The target was a DUF4097 domain-containing protein from Emticicia, possibly just one domain of it.

Target sequence: MKKLRLLFVTALSAISISYAQDKESPYFVKTYRSAEIQNVNVRTSGGSISVIGQEGSEARVEIYVKPNNWNGSSLSKSEIEERLREYELSVKKEGSTIYCVARRKNESGWNNWKKSLNISFKIYSPEKISTDLQTSGGGITLKDLTGNLSFSTSGGGLKLYNLGGNIKGRTSGGGIDITDSRDNIDVSTSGGGIDATNCKGDIRLVTSGGGLRLKRLNGMVKASTSGGGIRAEEIGGEFITSTSGGSIHLEDITASVKASTSGGGIHADIKSLGKYLSLSTSAGSITVRMPLDKGMNLDLDANRVRVPEIRNFNGRIEKDRVRGSVNGGGIPVTMDANSGSISIND

Starting minibinder: MIEIEPLEEGRLLAIAERDGQKLRVYYERLDGFLNFTVLIIEDGKQINVITIEMSKKGKIYGIYVKEDARDYVPKLDFELVKEIVREVLSV

All structures and outcomes here are computed predictions, not assay measurements.

Binding was evaluated for L39F/I60V, which was predicted to improve on the starting design. On binder strand 4, L39 had only grazed target G173, whereas the larger F39 lay against G155 and G173. Glycines leave backbone exposed, which can suit a flat ring. On strand 6, V60 kept the contacts with target G109 and W110 and extended its backbone hydrogen bonding from S108 to G109 as well. Neither substitution could take sole credit, and both went into the running best.

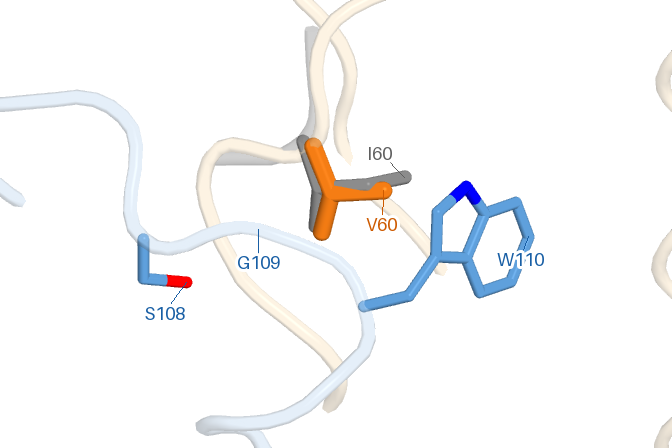
I60V beside target S108, G109 and W110, with the old side chain gray, the new one orange and target residues blue. In every panel, a dashed line is a polar contact in that particular model; the discussion ignores those that don't recur across predictions.

Mutant N35D/I40L showed enhanced predicted binding. Binder N35, on strand 4, had hydrogen-bonded to target S154, and D35 bonded to S136 too. A carboxylate is a good acceptor for serine hydroxyls, which may explain the gain. Binder position 40 had no steady target contact before or after, though an indirect contribution remained possible. Both substitutions were carried forward.

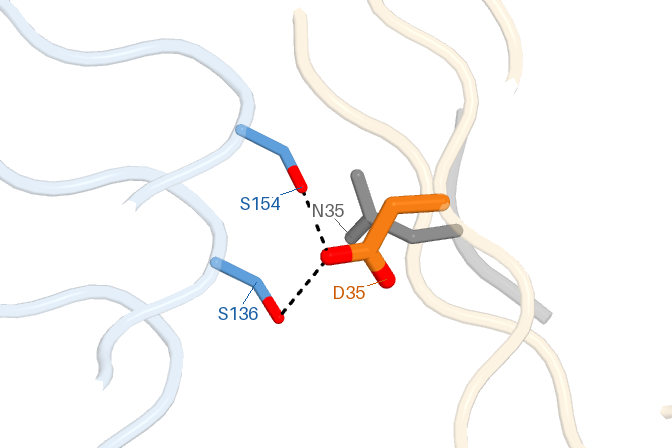
N35D with target S136 and S154.

Binding-wise, V60P was predicted to be severely impaired relative to the running best, so valine stayed. The modelled contacts did not explain so large a drop, since this position still met target S108, G109 and W110, although binder E28, L30 and D31 lost some packing. Proline lacks an amide hydrogen and restricts the backbone, so it plausibly suited this strand poorly.

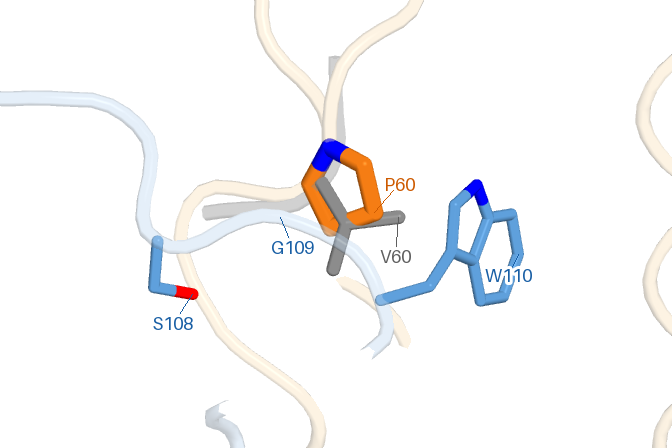
V60P next to target S108, G109 and W110.

Y61N/F78V neither helped nor hurt predicted binding and was not kept. On binder strand 6, N61 gave up the tyrosine's packing against target N106 and E107 but paired its backbone with that of S108. On helix 2, V78 lost the phenylalanine's contact with target W113, which binder V73 now touched. These gains and losses may have cancelled out.

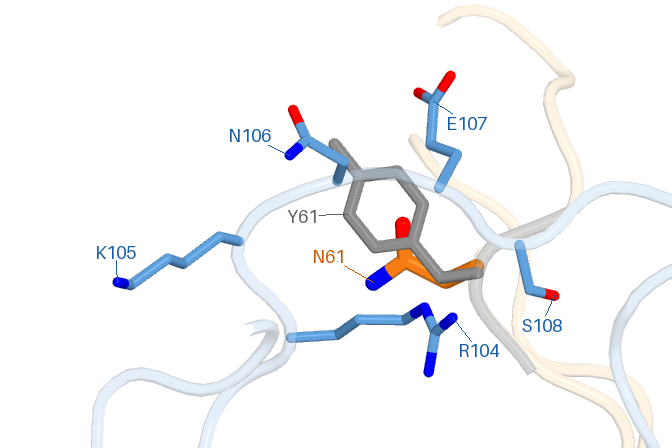
Y61N along target residues R104 to S108.

With E28M, predicted target binding was enhanced. Binder E28, on strand 3, had hydrogen-bonded to target S154 and S172, while methionine lay across S154, R170, T171 and S172. Binder E9 also gained packing against target R170, and binder R11 bonded to target S188 and the T171 backbone. A flexible, uncharged chain probably covered this patch without the cost of burying a carboxylate. M28 joined the running best.

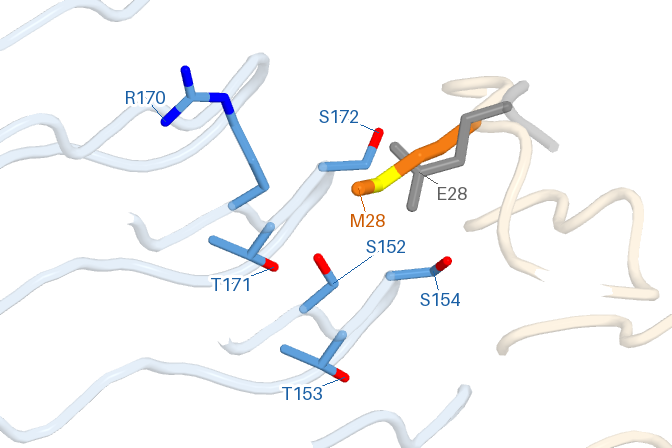
E28M among target S154, R170, T171 and S172.

In terms of predicted binding, E9N was unchanged. This binder loop residue lost its salt bridge and packing with target R170, while new contacts appeared between binder L7 and target S208, and between binder R11 and the target T189 backbone. The salt bridge seemed dispensable or easily compensated. The running best retained E9.

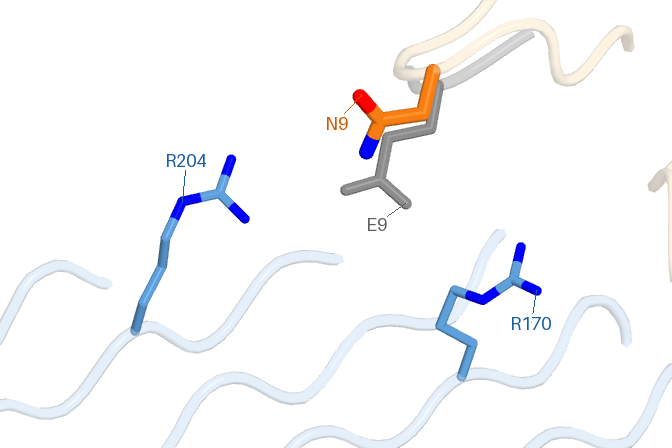
E9N with target R170 and R204.

Binding was evaluated for E8L/F39L, which made no clear difference to the prediction and was set aside. On binder strand 1, L8 traded a salt bridge with target R204 for glancing contact with R204 and V206. Restoring L39 removed the ring's contact with target G173. That hinted that F39 was not essential, although the accompanying substitution could have masked a loss.

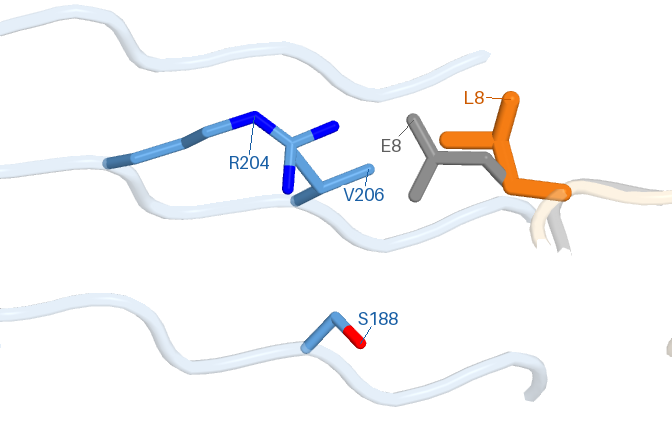
E8L near target S188, R204 and V206.

Mutant I63V preserved predicted binding. The shorter side chain on binder strand 6 no longer reached target W110, but it still touched W113, and the backbone hydrogen bond to N68 survived. Those were apparently enough. With nothing gained, I63 stayed.

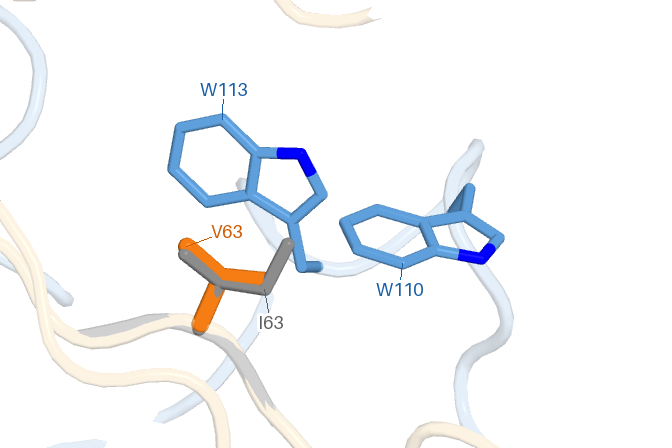
I63V with target W110 and W113.

Binding-wise, E9G was computed to be about level with the running best and was not adopted. Glycine left only a faint contact with target R170, and binder L7 again picked up target S208. As with asparagine, losing this loop's salt bridge appeared to cost little.

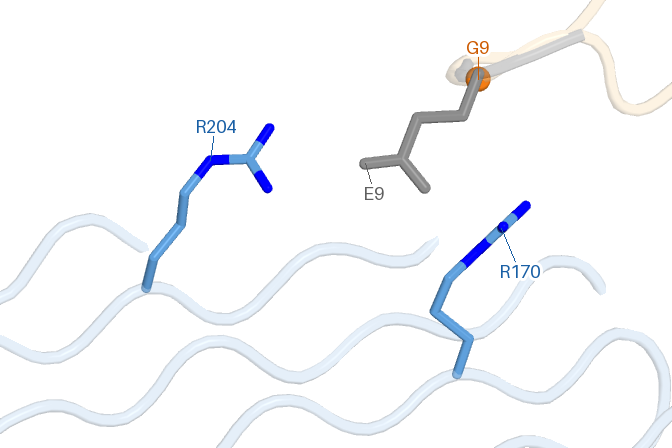
E9G near target R170 and R204.

Y26K/T51N was predicted to hurt binding and was dropped. On binder strand 3, K26 kept the tyrosine's contacts with target S190 and G191 and added a hydrogen bond to the S190 backbone. On strand 5, N51 still touched target G137 but swapped packing against S136 for a hydrogen bond, while binder E53 lost its own bond to that serine. The new polar contacts may not have repaid the cost of shedding water, but either substitution could have been responsible.

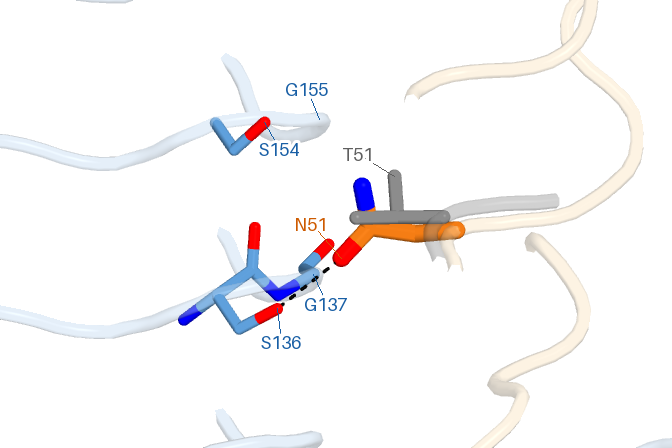
T51N beside target S136, G137, S154 and G155.

For mutant Y61I/K66P, predicted binding was diminished, and neither substitution was kept. Binder I61 lost contact with target N106 and E107 and bonded to S108 through its backbone, much as the tolerated N61 had. In the binder loop, P66 gave up the lysine's contact with target G155 and only brushed N69. That made the rigid proline the likelier culprit, though it was not tested alone.

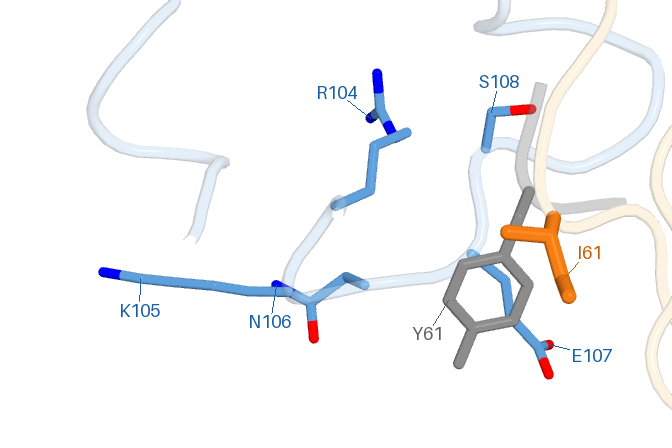
Y61I alongside target residues R104 to S108.

The L30E/R70N variant was impaired in modelled binding and was discarded. On binder strand 3, E30 stayed against target Q134 and added a hydrogen bond to S152. On helix 1, R70 had stretched along target W70, N71 and G72, whereas N70 kept only W70 and bonded to the N69 backbone. Reduced coverage of that target loop, or a partly buried charge at binder position 30, could account for the decline.

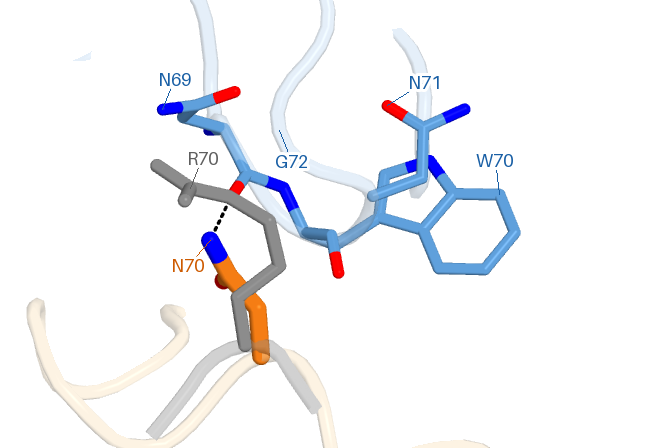
R70N with target N69, W70, N71 and G72.

Binding was evaluated for D31E/G62E, which was predicted to weaken it. In the binder loop, E31 kept the aspartate's salt bridge to target R43 and backbone bond to Q134. On strand 6, G62 had hardly met target S108, while E62 formed a salt bridge with R104 and hydrogen bonds to Y87 and S116. However, binder D35 lost its bond to target S154, and binder T51 its packing against target S136. Fitting in a larger side chain may have shifted the binder's sheet. The pair was not carried forward.

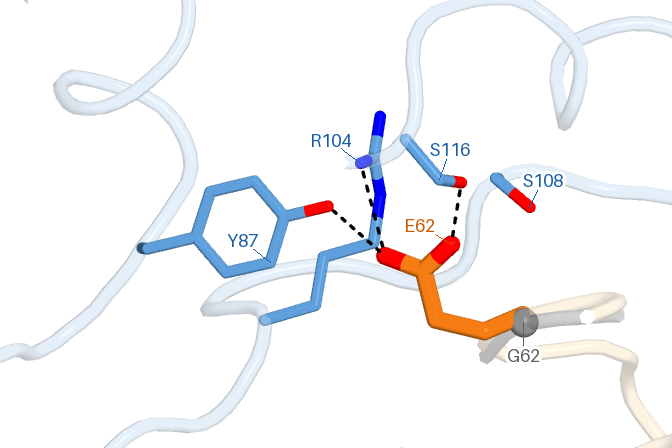
G62E among target Y87, R104, S108 and S116.

Mutant E53S left predicted binding intact without displacing the running best. On binder strand 5, glutamate had both touched and hydrogen-bonded to target S45 and S136, and serine kept only the S136 bond. New hydrogen bonds from binder S55 and Y61 to target R104, E107 and S108 may have made up the difference.

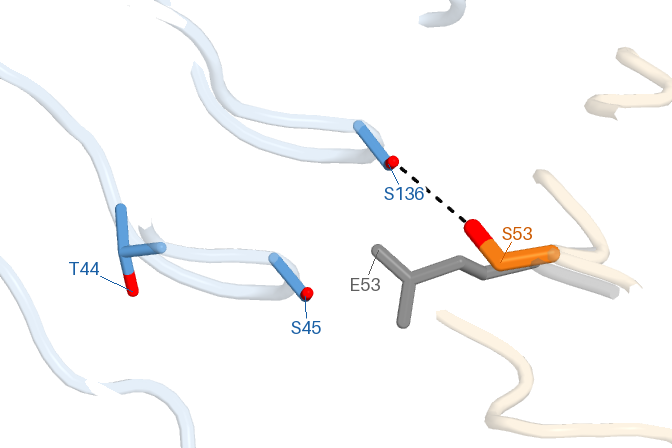
E53S with target T44, S45 and S136.

Binding-wise, E9D/Y64F was predicted to be unchanged, and it was not retained. The shorter D9 in the binder loop scarcely reached target R170. On strand 6, F64 kept the ring against target S45 and G46 and also met G137, suggesting that the tyrosine hydroxyl contributed little.

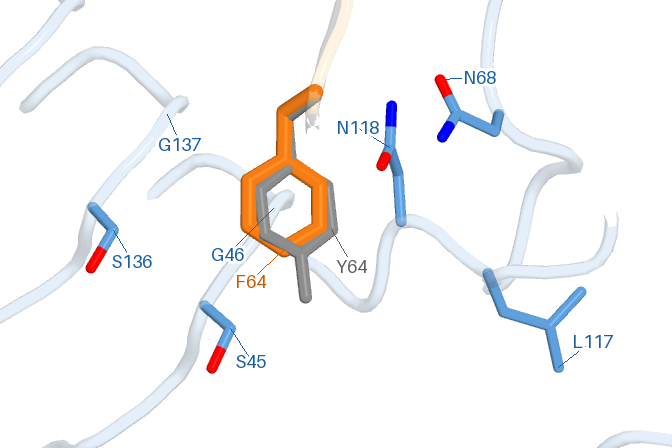
Y64F near target S45, G46, S136 and G137.

T51I neither raised nor lowered predicted binding, so threonine stayed. Isoleucine kept this strand 5 position against target S136 and G137 and extended to G155, but binder E9, M28 and T37 each lost some packing. Both side chains are beta-branched, so shape may have mattered more here than the hydroxyl.

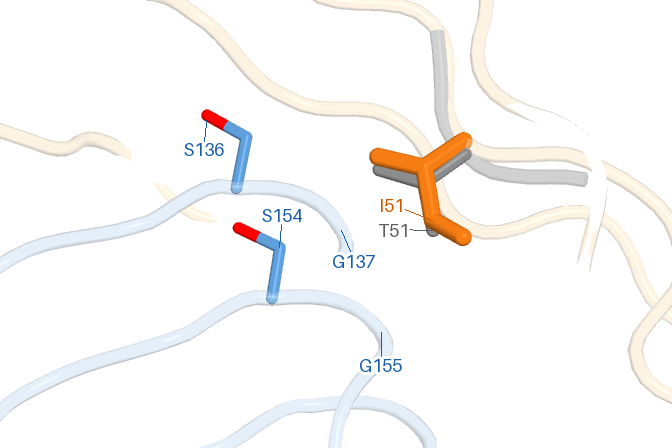
T51I with target S136, G137, S154 and G155.

With M28E/Y64F, predicted binding was greatly diminished, and the variant was rejected. Binder E28 formed a salt bridge with target R170 but lost the methionine's broad packing, and the contacts that binder E9 and R11 had gained with M28 disappeared. Binder F64 still lay against target S45 and G46. Since E28M had helped alone and Y64F had been tolerated in another pair, losing the methionine was the probable cause.

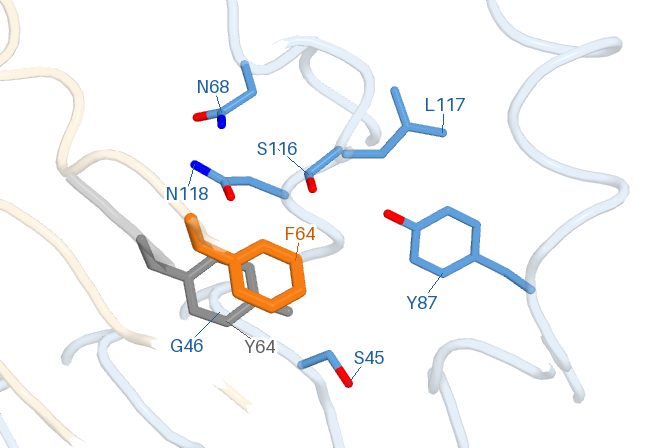
Y64F beside target S45, G46, N68 and S116.

The overall best design was E28M/N35D/L39F/I40L/I60V. It was predicted to bind far better than the start, with a confidently modelled interface.

Final sequence: MIEIEPLEEGRLLAIAERDGQKLRVYYMRLDGFLDFTVFLIEDGKQINVITIEMSKKGKVYGIYVKEDARDYVPKLDFELVKEIVREVLSV

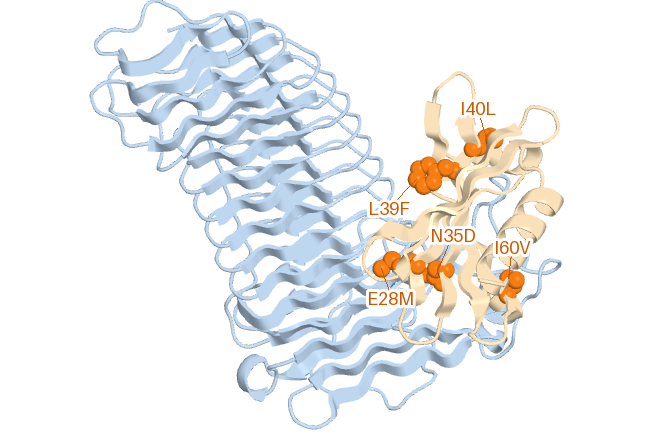
The final complex, with the target pale blue, the binder pale orange and side chains that differ from the start as orange spheres.

Overall, the predictions favored a binder sheet fitted closely to the target's serine- and glycine-rich loops. The clearest preference was for methionine over glutamate at binder position 28, across target S154 and R170 to S172. An acceptor such as D35 facing target S136 and S154 was also favored, as was V60 pairing with the target S108 and G109 backbone, although each arrived with a second substitution. Hydrophobic binder residues I52, V60, I63 and V65 covered target W70, W110 and W113 between them. A beta-branched residue suited binder position 51 and an aromatic ring suited 64, while 8, 9, 39, 53 and 78 appeared more forgiving.

The predictions argued most strongly against proline at binder position 60 and a return to glutamate at 28. They also disfavored Y26K/T51N, Y61I/K66P, L30E/R70N and D31E/G62E as pairs. Each of those pairs gained hydrogen bonds while losing packing somewhere, so on this target the predictions seemed to favor preserving a close fit over adding polar contacts.